# Fitting a nanobody to the strands and loops of a PqqD chaperone

This site mixes aromatic and aliphatic side chains on β-strands with charged residues and exposed backbone in the adjoining loops. A binder has to cover the greasy patches while giving nearby polar groups either partners or access to water. The target is a PqqD family peptide modification chaperone from Candidatus Aenigmatarchaeota archaeon.

Target sequence: MLENKKPLLAKNLKIIEYVGILYATFDGERIWEIDRGTYAVMRMCDGKKTVKEIAKEIAEKIDSTVEDVLPTLERILTDLEKHKFITFL

Starting nanobody (VHH): EVQLLESGGGLVQPGGSLRLSCAASGRTSSILRMAWFRQAPGKERELVSEIVGDRRINYADSVKGRFTISRDNSKNTLYLQMNSLKPEDTAVYYCNATVLKGEEPVEYWGQGTLVTVSS

A model of the two together, with the target as the first chain:
Amino acid sequence: MLENKKPLLAKNLKIIEYVGILYATFDGERIWEIDRGTYAVMRMCDGKKTVKEIAKEIAEKIDSTVEDVLPTLERILTDLEKHKFITFL
Amino acid sequence: EVQLLESGGGLVQPGGSLRLSCAASGRTSSILRMAWFRQAPGKERELVSEIVGDRRINYADSVKGRFTISRDNSKNTLYLQMNSLKPEDTAVYYCNATVLKGEEPVEYWGQGTLVTVSS
Repeated sequence: MLENKKPLLAKNLKIIEYVGILYATFDGERIWEIDRGTYAVMRMCDGKKTVKEIAKEIAEKIDSTVEDVLPTLERILTDLEKHKFITFL
Repeated sequence: EVQLLESGGGLVQPGGSLRLSCAASGRTSSILRMAWFRQAPGKERELVSEIVGDRRINYADSVKGRFTISRDNSKNTLYLQMNSLKPEDTAVYYCNATVLKGEEPVEYWGQGTLVTVSS
């Protein structure tokens, strides 16, 4: 079900880099530290690719399978959606 | 907007220990970095230790293995455990925080707490 949805990064989310660490914030009043792997996923959330397509791209880059990647990817995307960093189209 | 209050300084013998605290209040949810600096008489203020982000910790070479920085987010408090103290550790110790204001990092300083290491 989720694998067919198209995640889209929130347009009002800002990404700030400070001394090599990435942070996400909407208004600067609250920040979240974002690891590089999560950021890579966020950059793929263009509202055009499905979750399955994103998993396939990741699997190819890390010499793995969609089956191995998909559970972790879905967890990341669910957490991102919970924080309103993405929406599913 | 962020206020920092240091405590825990005092007089201690060489080889002794102290634990410094820095209570942060105000806009603490956008803190990018917290740090301890120190300034000995006649010297420039120097970085002792810092926490950047959630867990990137750095120490000055002169304190590695002796000092430990930590943070309790539930109390918005930064700590510096200082062990095996030496006379050269004598200084005013300052708490420092870098806070995101809009999209710009802004620094805040505490008033300092004096540590004296002497026989």

All structures and binding effects here are computed, and none is measured. Numbering is sequential along each chain and follows no antibody scheme. Each variant is built on the working design, the best so far, and every substitution is in the binder.

## 1. S29I/T98S

S29 in CDR1 hydrogen-bonds to the backbone of target E29, while T98 in CDR3 hydrogen-bonds to and packs against target Y18. S29I/T98S is predicted to weaken binding and is dropped. No reliable pose emerges. Losing either the serine hydroxyl or the threonine methyl could be responsible.

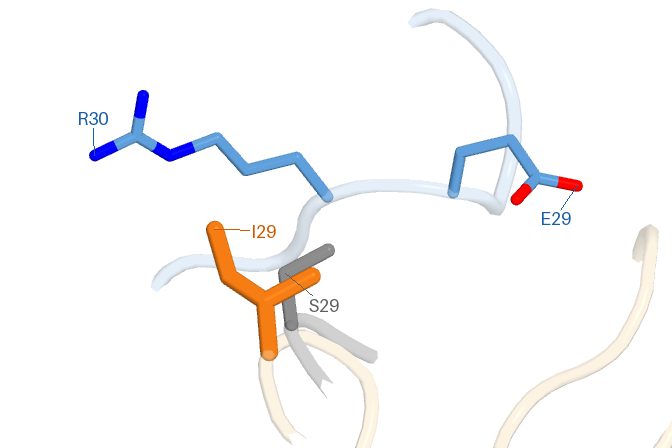
S29I beside target E29 and R30, with the old side chain gray, the new one orange and target residues blue. These views use one predicted model apiece and draw its polar contacts as dashes; the discussion ignores those that don't recur across predictions.

## 2. D54P

D54 in CDR2 rests against the like-charged target E33 and hydrogen-bonds to it through the binder's backbone. Predicted binding by D54P trails that of the working design. The complex cannot be placed with confidence. Proline removes the charge, but its missing amide hydrogen and rigid ring may disrupt the backbone bond.

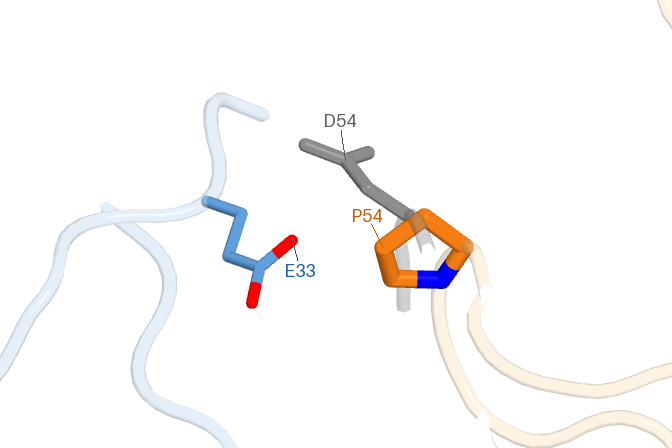
D54P beside target E33.

## 3. D54T/L100K

This variant replaces the same aspartate along with CDR3's L100, which packs against target I16. In the model, D54T/L100K seems to hurt binding, so neither is kept. The pose is uncertain. Lysine is a plausible misfit beside an isoleucine, though its effect cannot be separated from the threonine's.

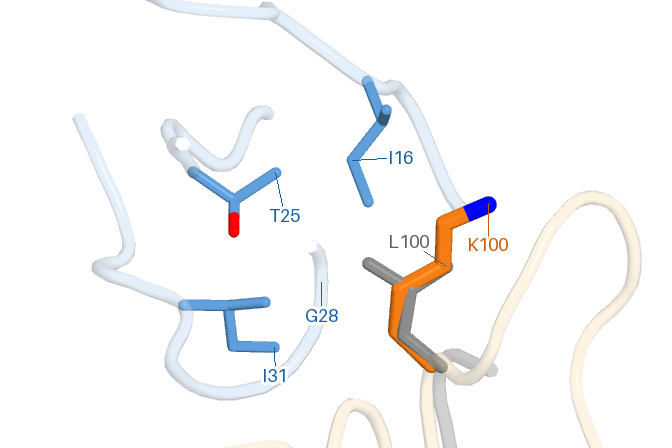
L100K with target I16, T25, G28 and I31.

## 4. S29Q

Position 29 now changes alone, replacing the serine bonded to target E29's backbone. The takeaway for S29Q is that predicted binding improves, and it enters the working design. Q29 packs against target R30 and forms a backbone-to-backbone hydrogen bond with target I31. These contacts apparently outweigh the lost serine bond.

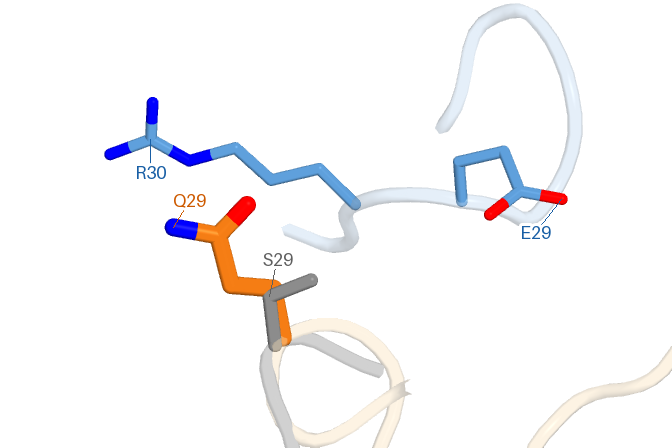
S29Q near target E29 and R30.

## 5. R56Y

R56 in CDR2 hydrogen-bonds to the backbone of target V19 and lies against target I21. R56Y is expected to weaken binding, so arginine stays. Tyrosine retains the I21 packing but loses the hydrogen bond, which suggests that arginine's long, flexible reach to the backbone matters.

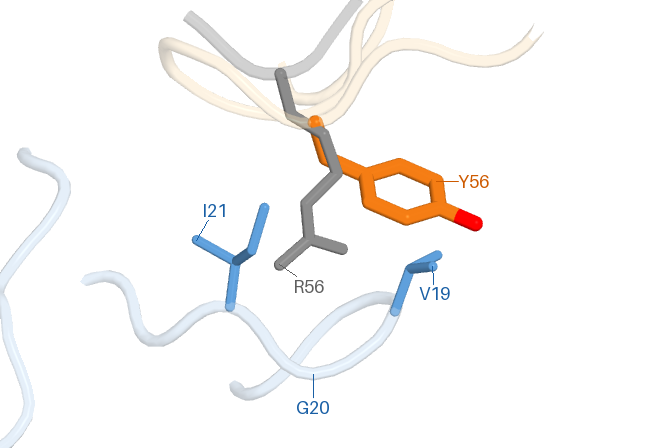
R56Y with target V19, G20 and I21.

## 6. S30K/R33Y

In CDR1, S30 only grazes the target from G28 through I31, and R33 packs against target Y18. Modelled binding by S30K/R33Y falls far behind the working design, which stands. No dependable pose results. Lysine might crowd the target loop or tyrosine might fit poorly against Y18, but neither is tested alone.

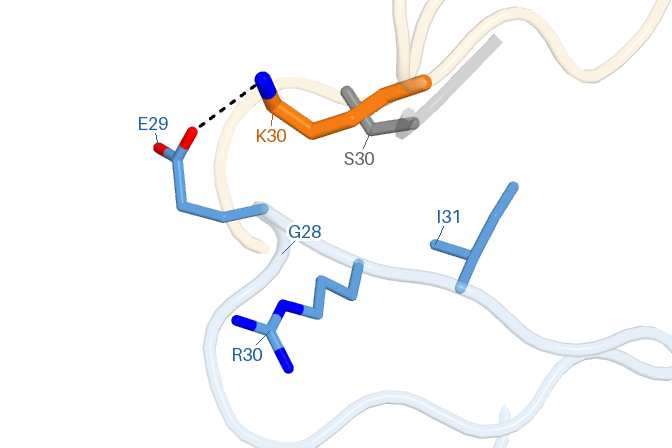
S30K facing target G28, E29, R30 and I31.

## 7. G53A

The backbone of G53 in CDR2 hydrogen-bonds to target Y23. G53A seems to hurt predicted binding badly and is discarded. The model settles on no clear arrangement. There may be no room for a methyl group, or the loop may need backbone angles that favor glycine.

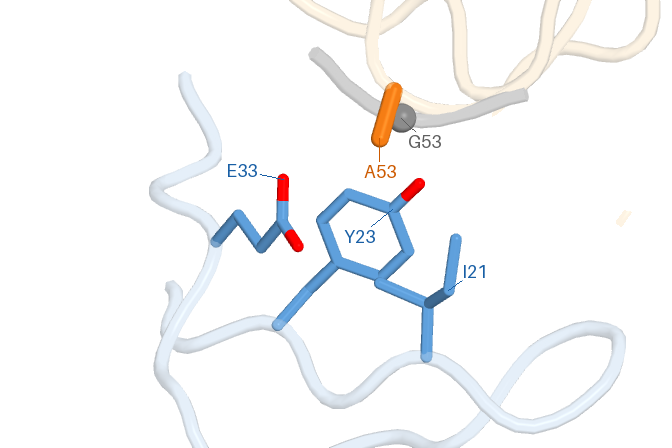
G53A with target I21, Y23 and E33.

## 8. L32M

L32 in CDR1 nestles against target Y18, Y23 and I31, with its backbone hydrogen-bonded to Y23. With L32M, computed binding improves, and methionine is carried forward. The contacts are unchanged and so do not explain the gain. A flexible, unbranched chain may simply fit better between the rings.

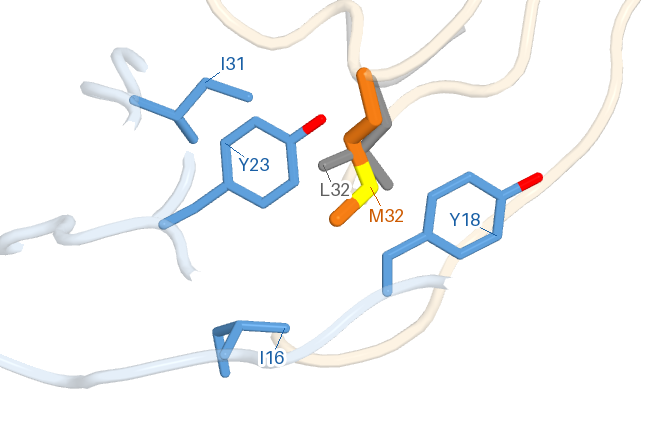
L32M among target I16, Y18, Y23 and I31.

## 9. S30E

S30 lightly brushes target G28, E29 and I31. S30E is predicted to weaken binding sharply, so serine remains. No trustworthy pose is found. Repulsion from target E29 is possible, but the variant containing the oppositely charged S30K also fares badly, so limited space could account for both.

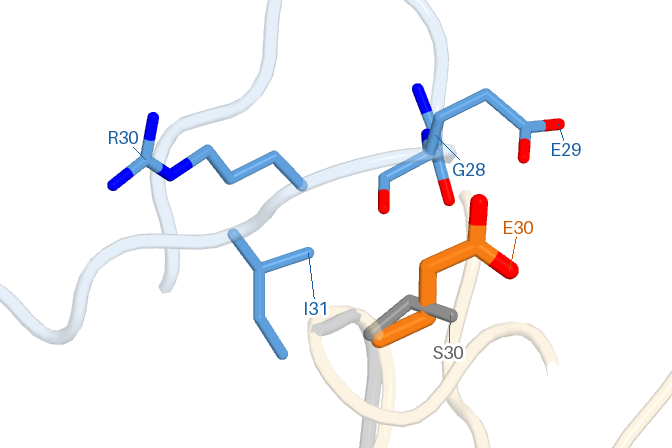
S30E laid onto the earlier design's pose, with target G28, E29, R30 and I31.

## 10. G102Q/E103F

In CDR3, G102 hardly reaches target G28, while E103 packs against target K14 and I16 and forms a salt bridge with K14. Predicted binding by G102Q/E103F surpasses that of the working design, and both are adopted.

F103 packs against target K14, T25, D27 and G28, and both new residues form backbone-to-backbone hydrogen bonds with G28. Elsewhere, binder S30 bonds to target E29's backbone, while binder V52 and L100 gain packing on target V19 and G28, respectively. A better-seated CDR3 probably outweighs the lost salt bridge, though the credit belongs to the pair.

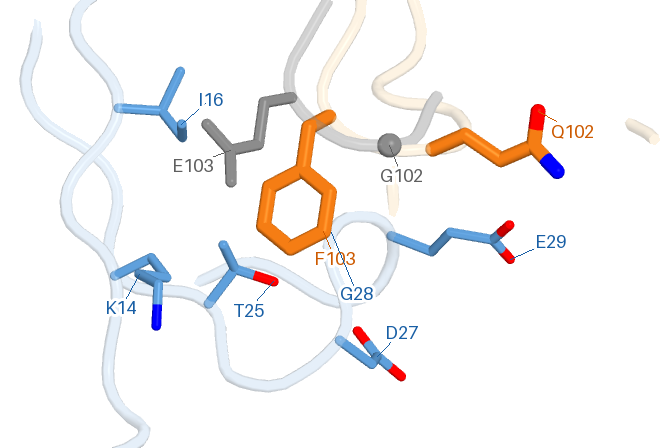
G102Q/E103F with target K14, I16, T25, D27, G28 and E29.

## 11. D54I

D54 still sits against target E33, bonded through its backbone despite the matching charge. D54I seems not to matter for predicted binding, and the working design keeps aspartate. Isoleucine preserves the backbone bond and the packing. Removing the charge apparently does little here, or its benefit is offset by putting a hydrocarbon beside a carboxylate.

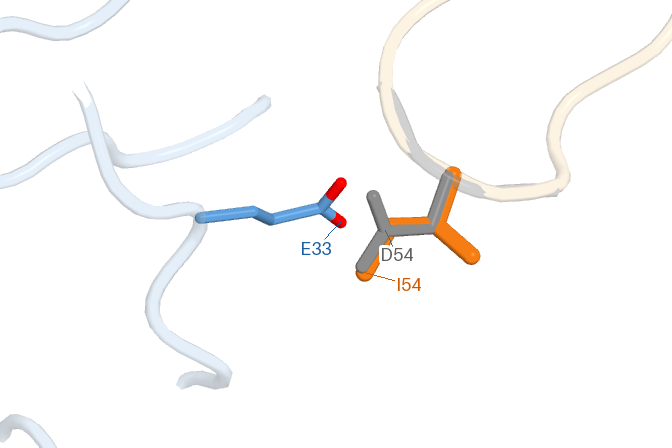
D54I next to target E33.

## 12. L100Y

L100 now packs against target I16, G28 and I31. The outcome for L100Y is that modelled binding deteriorates greatly, so leucine stays. Tyrosine touches the same residues and binder Q29 gains a hydrogen bond to target I31's backbone, but binder F103 loses contact with target T25. The larger, more polar side chain may disturb neighboring packing, although the contacts hardly explain so large a drop.

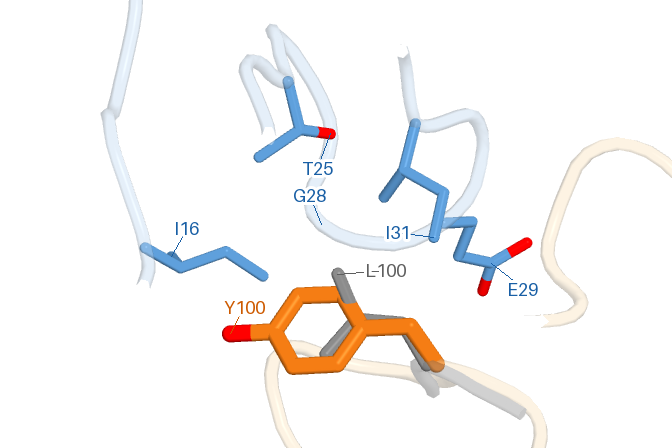
L100Y with target I16, T25, G28, E29 and I31.

## 13. R27N/L100N

R27 in CDR1 forms a salt bridge with target E29, and L100 covers target I16, G28 and I31. R27N/L100N is expected to weaken binding severely and is set aside. Its pose is unresolved. It removes a complementary charge and puts an amide on a hydrophobic patch, and either could be costly.

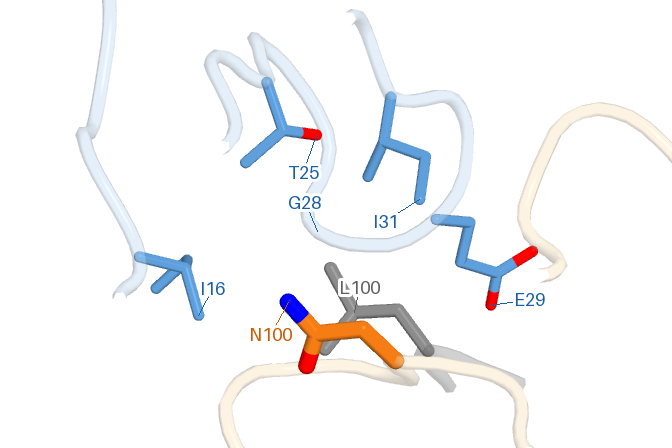
L100N laid onto the earlier design's pose, with target I16, T25, G28, E29 and I31.

## 14. P105G

P105 in CDR3 lies against target Y18. Computed binding by P105G trails the working design by a wide margin, so proline is retained. Glycine makes no lasting target contact, and binder V52 loses its packing on target V19. Proline probably supplies both a surface for the aromatic ring and stiffness for the loop.

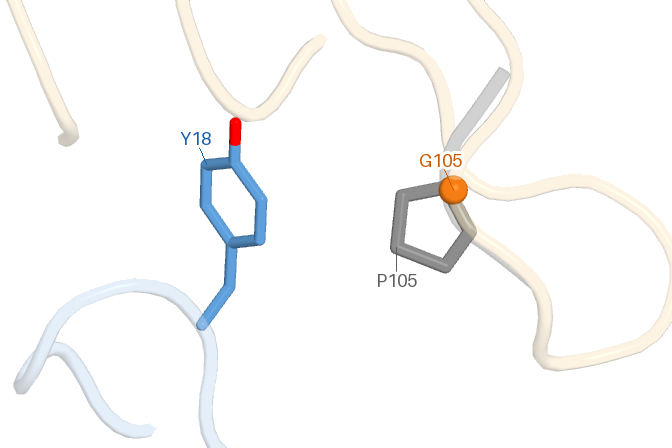
P105G beside target Y18.

## 15. I31Y/D54S

Binder I31 in CDR1 makes only glancing contact with the target's own I31, and D54 remains against target E33. I31Y/D54S seems to help predicted binding, and both join the working design.

S54 keeps the backbone bond to E33 and adds a side-chain hydrogen bond, while Y31 has no persistent target contact. Binder S30 gains packing on target I31, and binder L100 on target T25. In exchange, binder Q29 and M32 lose their contacts with target I31, and S30 loses its bond to target E29. Since D54I makes little difference, serine's hydroxyl is a likelier explanation than charge removal alone, but Y31 may contribute by reshaping CDR1.

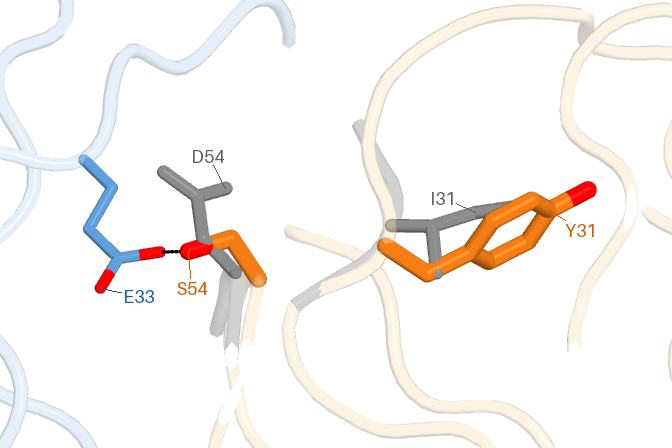
The I31Y/D54S variant near target E33.

## 16. K101G/F103L

In CDR3, K101 skims target G28 and E29, while F103 packs against target K14, T25, D27 and G28 and pairs backbones with G28. With K101G/F103L, predicted binding deteriorates markedly, and neither is kept. No convincing pose remains. Leucine may cover less surface than the ring, or glycine may loosen the loop.

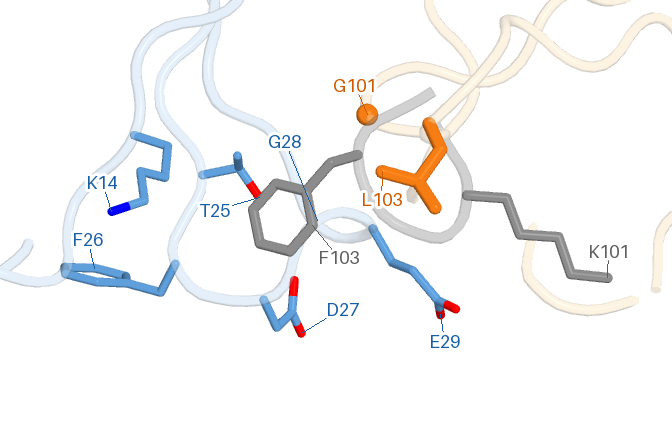
K101G/F103L laid onto the earlier design's pose, with target K14, T25, F26, D27, G28 and E29.

## What this target wants from a binder

The best design comes from variant 15 and carries S29Q/I31Y/L32M/D54S/G102Q/E103F. It is predicted to bind far better than the starting nanobody, with a confidently modelled interface.

Final sequence: EVQLLESGGGLVQPGGSLRLSCAASGRTQSYMRMAWFRQAPGKERELVSEIVGSRRINYADSVKGRFTISRDNSKNTLYLQMNSLKPEDTAVYYCNATVLKQFEPVEYWGQGTLVTVSS

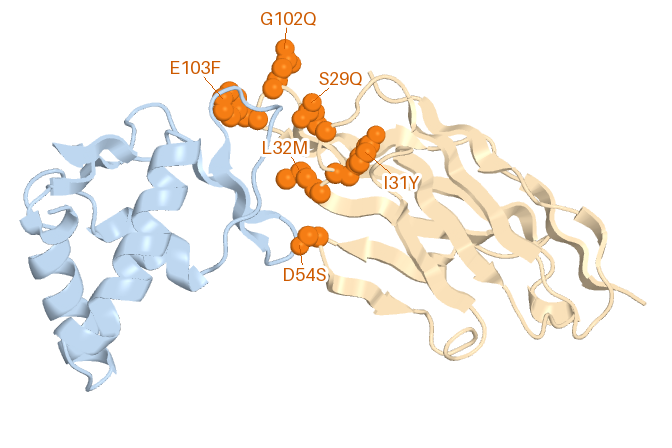
The final complex, with the target pale blue, the binder pale orange and side chains that differ from the start as orange spheres.

The predictions favor close packing around target Y18, supplied by binder M32, R33, T98 and P105. Methionine is preferred to leucine at 32, where it also meets target Y23, and T98 adds a hydrogen bond to Y18. Nearby, binder V52 covers target V19 and I21. In CDR3, they favor a medium aliphatic side chain at 100 against target I16, T25, G28 and I31, together with the Q102/F103 pair, which combines aromatic packing with backbone bonds to target G28.

Around this core, the favored polar contacts are binder R27's salt bridge with target E29, R56's bond to the backbone of target V19, and a small hydroxyl at 54 facing target E33, as tested alongside Y31. Glutamine is favored at 29, although its contacts do not persist in the final model. Binder positions 30 and 53 appear best kept small, as serine and glycine.

The predictions argue against glutamate at 30, alanine at 53, proline at 54, tyrosine at 56 or 100, and glycine at 105. Lysine or asparagine at 100 and leucine at 103 are also suspect, but each appears only in combination with another substitution.